# Reshaping a nanobody against a Rothia DUF7710 protein

The target was a DUF7710 domain-containing protein from Rothia, and the sequence used may represent just one domain of it. Its binding site spread across several strands, the loops beside them and the C-terminal tail. The binder was a nanobody (VHH) of 114 residues.

Target sequence: MDELYIWVVQGSSASFPSAIFSSREKAVRWIEKYKISGILSKYPLDISIYDWAITQGLFKPKRDDQKTPGFIQSFSTVHIEDSQYVDGVEEG

Starting nanobody: QVQLVETGGGLVQPGGSLRLSCTASGFTLSKHEVTWYRQAPGKQRELVAVISRKGSYTNYTDSVRGRFTISRDNTKNMVYLQMNSLKPEDTAVYYCNVYHLSSWGQGTQVTVSS

Folding the sequences together gives this model.
Amino acid sequence: MDELYIWVVQGSSASFPSAIFSSREKAVRWIEKYKISGILSKYPLDISIYDWAITQGLFKPKRDDQKTPGFIQSFSTVHIEDSQYVDGVEEG
Amino acid sequence: QVQLVETGGGLVQPGGSLRLSCTASGFTLSKHEVTWYRQAPGKQRELVAVISRKGSYTNYTDSVRGRFTISRDNTKNMVYLQMNSLKPEDTAVYYCNVYHLSSWGQGTQVTVSS
């Protein structure tokens, strides 16, 4: 089954994402239009990052504390694909 | 084990300077935008400064602009916060963090005596 992805933009000084797009191209157009500085991240749709990381072999919950709601609801990983933008231009 | 470690805090008189360091273990810090935050007792954690992964963009909260400088040395996998002209209101625990990392380090205490 092909996973669907969404593209999330969070500004460099922001506490929350400001935009979500169905394609990278749409996100980049918006970033270029307003000269956004921030992080563009690729998230899988309809799967949590916890469950996604397990299916990708990036995380294996071994202890009971790693299976609690508190752990799951706060889970994220540096393995999420992302890009840095500065003033609307991708920074390497 | 993925973690960030903050060092360089201490006790300093008003007008003094400190340099904080942020290092990573378990991942490559140079691949990430890094943000410094601070939290004073009884207050919410607030953003202090941000630096893009290659350093071409920096920004600061207004209360530290002109006094603090964020920088990085990607050959050493380190990020720094140079704090000059320190004031009592800068007293806090300082943390660094990266986007997509859900855990925090222990932080480093900065105390500016009035």

Every structure and binding effect described here was computed, and none was observed experimentally. Residues are numbered sequentially along each chain, not by an antibody numbering scheme.

In the starting model, the nanobody's CDR3 lay against target strand residues Gln10, Ile39, Ser41 and Tyr43, and along the target's stretch from Ser74 to Ile80. CDR1 reached the target's Val78, Ser12, Ile39 and Gln84, while CDR2 met its Asp82, Gln84 and tail residue Glu91. Each trial made one or more replacements in the best design so far and was judged against that design.

## The target's Val78 loop and neighbouring strands

Trial 1, H32W, was predicted to be very harmful. The binder's His32, in CDR1, had rested against target Val78, and with tryptophan there the complex could not be modelled reliably. The larger indole ring may not have fitted the space available. The starting design was retained.

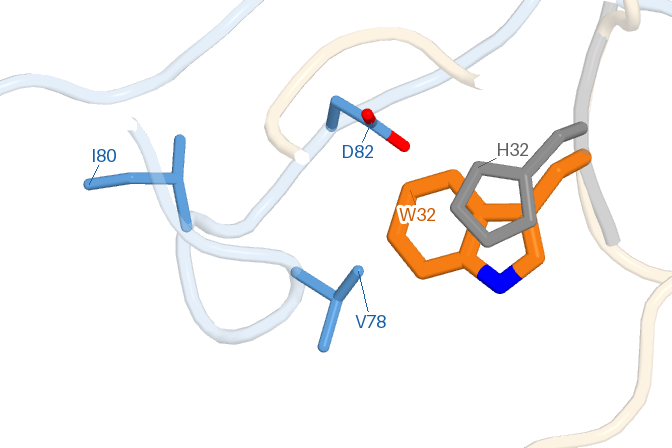
H32W is shown near target Val78, Ile80 and Asp82, with the old side chain in gray, the new one in orange and the target's residues in blue. In every panel, a dashed line is a polar contact in that particular model; some don't hold up in repeat predictions, and the text doesn't count them.

Trial 2, S52G + Y99K, scored far below the starting design. In CDR2, Ser52 had touched target Gln84 and hydrogen-bonded to target Glu91. In CDR3, Tyr99 had hydrogen-bonded to target Gln10 and lain against both it and Ile39. The variant had no dependable binding arrangement. Glycine can loosen a loop and lysine lacks a flat ring, so either could have been responsible. Both were discarded.

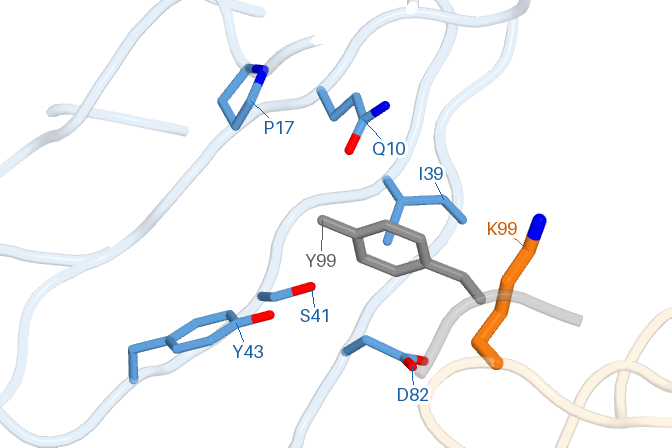
Y99K is shown among target residues including Gln10, Ile39, Ser41 and Tyr43.

Trial 3, H100S, gave a poorer predicted binder. The ring of CDR3 His100 had hydrogen-bonded to target Ser41 and Tyr43 and nestled against target Tyr43 and Ile80. Serine kept only the main-chain bonds to target Ser76 and Thr77. Although the binder's Leu101 and Ser102 gained bonds to target Ser76, serine was probably too short to replace a ring that both filled space and reached polar partners. Histidine stayed.

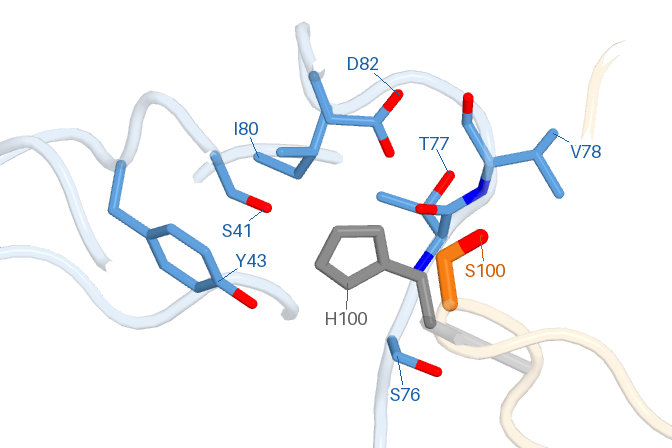
H100S is shown with target Ser41, Tyr43, Ser76, Thr77 and Ile80.

Trial 4, L101E, was predicted to be helpful. Leu101 in CDR3 had only grazed target Val78, whereas glutamate lay against it and hydrogen-bonded to its backbone. The binder's Val2 and Val98 also closed in on that valine, although its Glu33 lost contact with target Ser12 and Ile39. An exposed loop backbone offers polar groups that leucine's side chain cannot use, which may explain the gain. This variant became the best design so far.

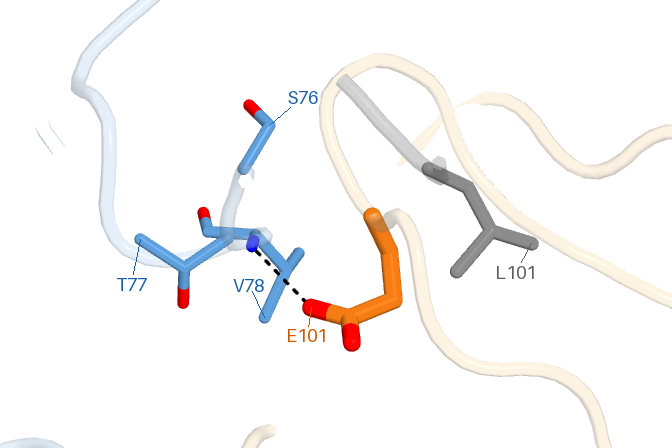
L101E is shown beside target Ser76, Thr77 and Val78.

## The target's Gln84 strand and Ser76 loop

Trial 5, E33V, was predicted to be harmless but no improvement. In the best design so far, Glu33 of CDR1 hydrogen-bonded to target Gln84, and valine simply leaned against that residue. Nearby, the binder's Lys54 gained a main-chain bond to target Gly92, while its Ser52 lost the bond to target Glu91. These exchanges apparently balanced out, and glutamate was kept.

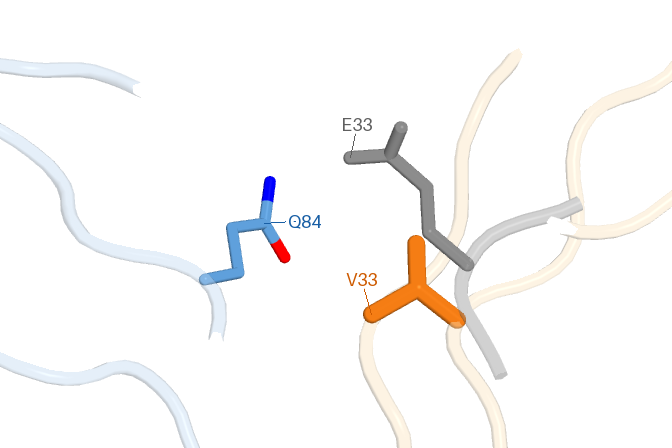
E33V is shown next to target Gln84.

Trial 6, S102N, scored below the best design so far. Ser102 in CDR3 had fitted against target Phe75 and Ser76, bonding to the Ser76 backbone through both its hydroxyl and its own main chain. Asparagine gave this up for a bond to the backbone of target Ser74. The close fit seemed to suit a small hydroxyl better than a longer amide, and serine remained.

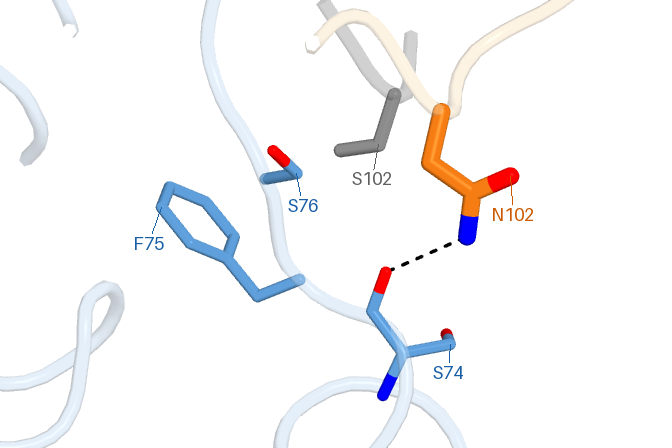
S102N is shown alongside target Ser74, Phe75 and Ser76.

Trial 7, S52F, left predicted binding about the same. The binder's Ser52 had hydrogen-bonded to target Glu91, while phenylalanine spread against target Gln84 and Glu91. Elsewhere, the binder's His100 lost its bond to target Tyr43. The added contact surface may have offset the lost polar interactions. Position 52 evidently had room for a ring, but the replacement was not adopted.

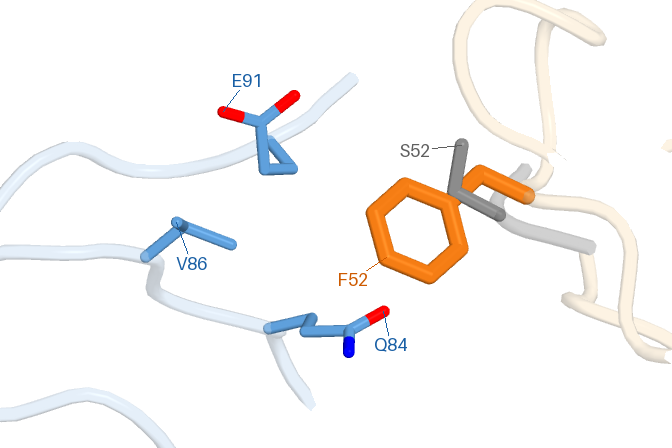
S52F is shown with target Gln84, Val86 and Glu91.

Trial 8, V98E, made a much poorer predicted binder. Val98 in CDR3 had touched target Val78, and no trustworthy complex emerged with glutamate in its place. A carboxylate is costly to bury beside a nonpolar side chain, and it might also have disturbed the base of CDR3. The same residue that helped at position 101 was therefore rejected here.

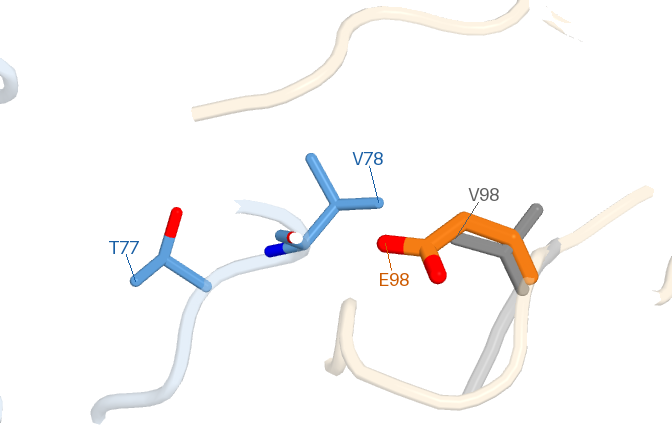
The V98E variant is laid onto the earlier design's pose, near target Thr77 and Val78.

## CDR2 and the target's C-terminal tail

Trial 9, S56N + Y57E, scored about level with the best design so far. The binder's Ser56 had hydrogen-bonded to target Glu91, which its Tyr57 only brushed. Neither new residue held a consistent contact with the target. The binder's Glu33, Ser52 and Tyr99 also lost hydrogen bonds, while Tyr99 gained contact with target Asp82. The contacts did not explain why these losses cost so little. The pair was not carried forward.

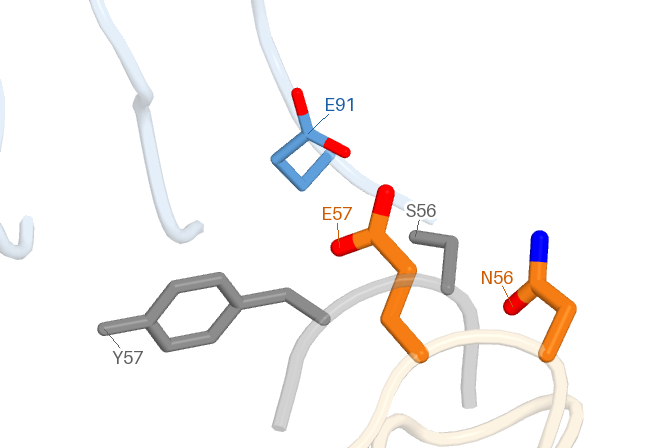
S56N + Y57E is shown near target Glu91.

Trial 10, R53S, was predicted to be harmless. Arg53 in CDR2 had formed a salt bridge with target Asp82 and bonded to its backbone. Serine instead used its own main chain to bond to target Gln84. Exposed salt bridges often contribute little because water competes for both charges, and that may have applied here. With nothing gained, arginine stayed.

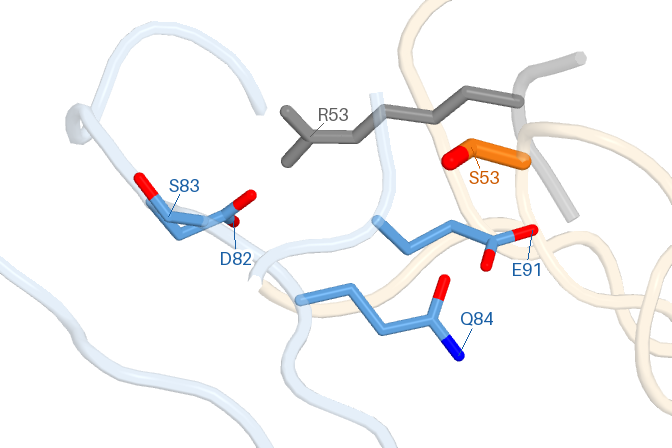
R53S is shown with target Asp82, Ser83, Gln84 and Glu91.

Trial 11, R53M + S56K, was neither a better nor a poorer predicted binder. Met53 lost arginine's links to target Asp82, but made main-chain bonds to target Gln84 and Glu91 and touched target Gly92. Lys56 hardly reached target Glu91, to which serine had bonded, so placing a positive charge near that acid produced no salt bridge. This part of CDR2 again appeared tolerant, and the best design so far was unchanged.

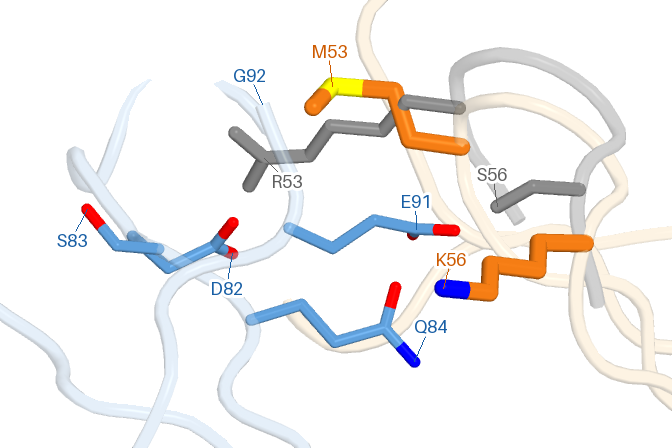
R53M + S56K is shown along target Asp82, Gln84, Glu91 and Gly92.

## CDR3 and CDR1 around the target's Val78 and Gln10

Trial 12, E101L + S102N, was predicted to be harmful. Returning binder position 101 to leucine removed the bond to the backbone of target Val78 and left only a glancing contact. Asn102 merely skimmed target Ser74, Phe75 and Ser76, where serine had been closely bonded. The binder's Val2 and Phe27 also drew away from target Val78. The result agreed with trials 4 and 6, which had separately favored glutamate and serine, and both stayed.

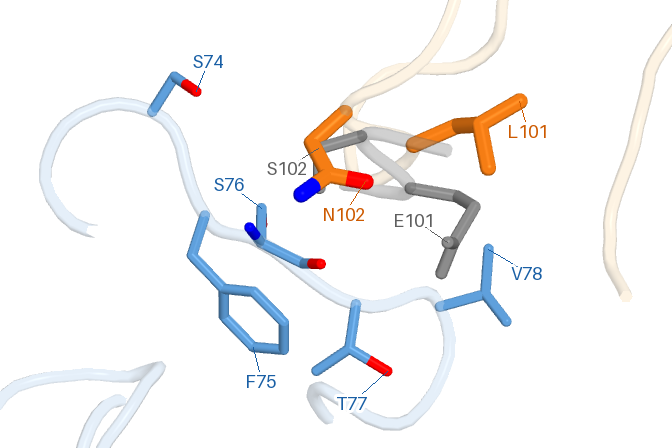
E101L + S102N is shown along the target's stretch from Ser74 to Val78.

Trial 13, G26F + Y99H, scored below the best design so far. Gly26 in CDR1 had been just within reach of target His79, and phenylalanine found no lasting partner. The binder's His99 lay against target Gln10 and Ile39 but lacked tyrosine's hydrogen bond to Gln10. Its Glu33 regained contact with target Ser12 and Ile39. This trial alone could not assign the loss to either replacement, and the pair was dropped.

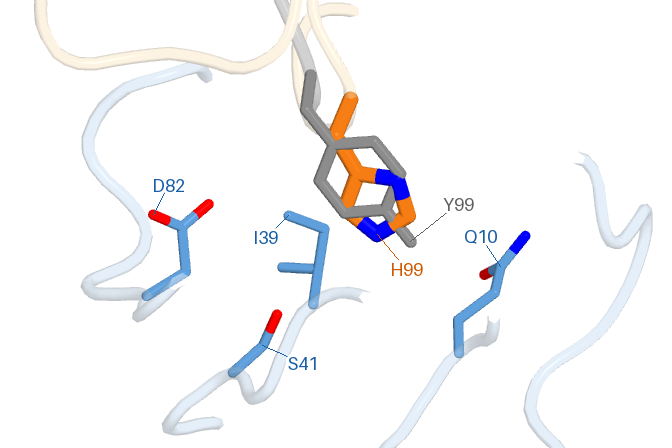
Y99H is shown with target Gln10, Ile39, Ser41 and Asp82.

Trial 14, F27L + Y99H, yielded a better predicted binder. Leu27 in CDR1 maintained phenylalanine's contact with target Val78, and His99 again rested on target Gln10 and Ile39. The binder's Glu33 recovered its contacts with target Ser12 and Ile39, while its Val2 and Val98 left target Val78.

Because trials 13 and 14 shared Y99H, their difference lay in CDR1. Losing a flexible glycine may have strained that loop, a smaller residue at position 27 may have eased its fit, or both. Y99H was never tested alone, so the gain belonged to the pair, which was carried forward.

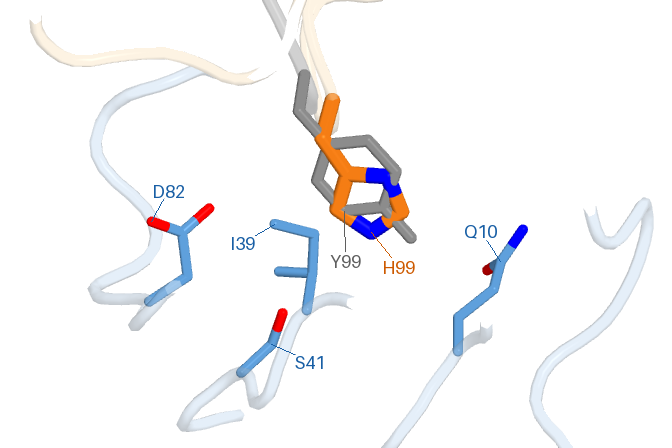
Y99H is shown facing target Gln10 and Ile39, with Ser41 and Asp82 also drawn.

## The target's Ser12, Ile39 and Gln84 patch

Trial 15, E33K + S52G, was predicted to be strongly harmful. The binder's Glu33 had bonded to target Ser12 and Gln84 and touched Ile39, but lysine kept only a bond to Gln84. Gly52 lost serine's contacts with target Gln84 and Glu91 and scarcely met Gly92. The binder's Gln1 now reached target Phe59 and Lys60, suggesting that the whole nanobody had shifted. S52G had now appeared in two heavy losses, though never alone, so the charge reversal could equally have been responsible. Neither replacement was kept.

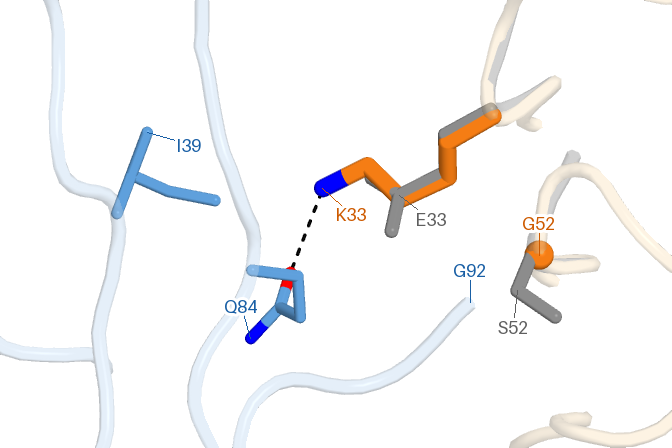
E33K + S52G is shown near target Ile39, Gln84 and Gly92, with the old binder laid onto the new pose.

Trial 16, E33Q, scored above the best design so far. The binder's Gln33 preserved glutamate's hydrogen bonds to target Ser12 and Gln84 and its contact with Ile39, and added a bond to the Ser12 backbone. An amide has nearly the shape of a carboxylate but can donate hydrogen bonds as well as accept them. That probably mattered more than neutrality alone, since valine had brought no gain in an earlier design. Glutamine was adopted.

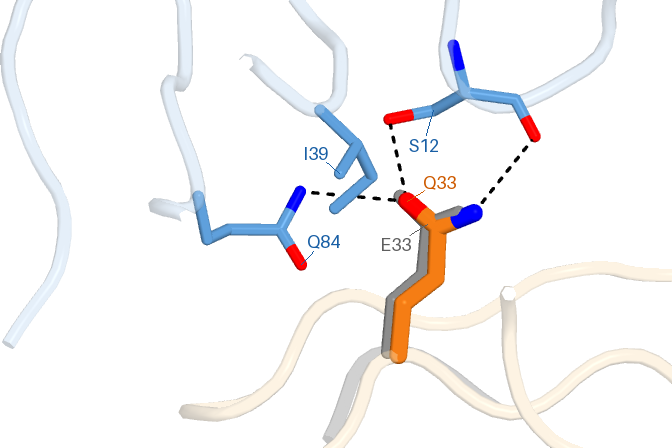
E33Q is shown among target Ser12, Ile39 and Gln84.

## The whole interface

The best design overall carried F27L + E33Q + Y99H + L101E. It was a far better predicted binder than the starting nanobody, and its interface was modelled with confidence.

Final nanobody: QVQLVETGGGLVQPGGSLRLSCTASGLTLSKHQVTWYRQAPGKQRELVAVISRKGSYTNYTDSVRGRFTISRDNTKNMVYLQMNSLKPEDTAVYYCNVHHESSWGQGTQVTVSS

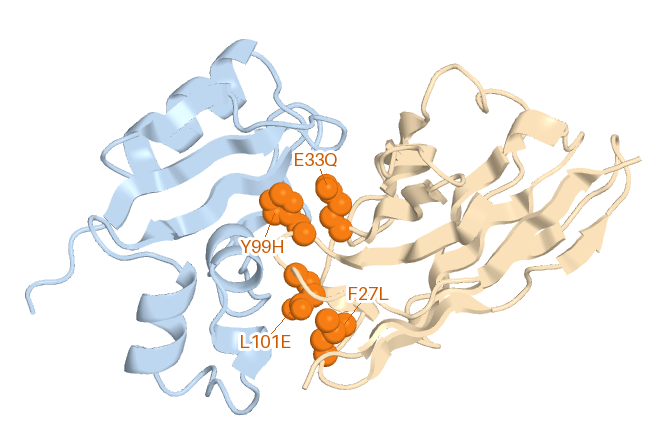
The final complex is shown with the target in pale blue, the binder in pale orange and the side chains that differ from the start as orange spheres.

Against this target, the predictions favored a CDR3 fitted closely to the strands and adjoining loop. Binder position 100 wanted a polar ring, with histidine reaching target Ser41, Tyr43, Ile80 and, in the final model, Asp82. Position 102 preferred a small serine against the backbone of target Ser76. Position 101 preferred glutamate to leucine beside target Val78, although its hydrogen bond was absent from the final model and may not have been the whole reason.

In CDR1, the predictions favored an amide at position 33, bridging target Ser12 and Gln84. Leucine at 27, beside target Val78, was favored together with histidine at 99, over target Gln10 and Ile39. CDR2 covered the target's tail but was less selective, accepting varied side chains at positions 52, 53, 56 and 57 without predicted gain.

The predictions argued against tryptophan at binder position 32, glutamate at 98, serine at 100 and asparagine at 102. Phenylalanine at 26, glycine at 52 and lysine at 33 or 99 also warranted caution, although each was tried only in combination.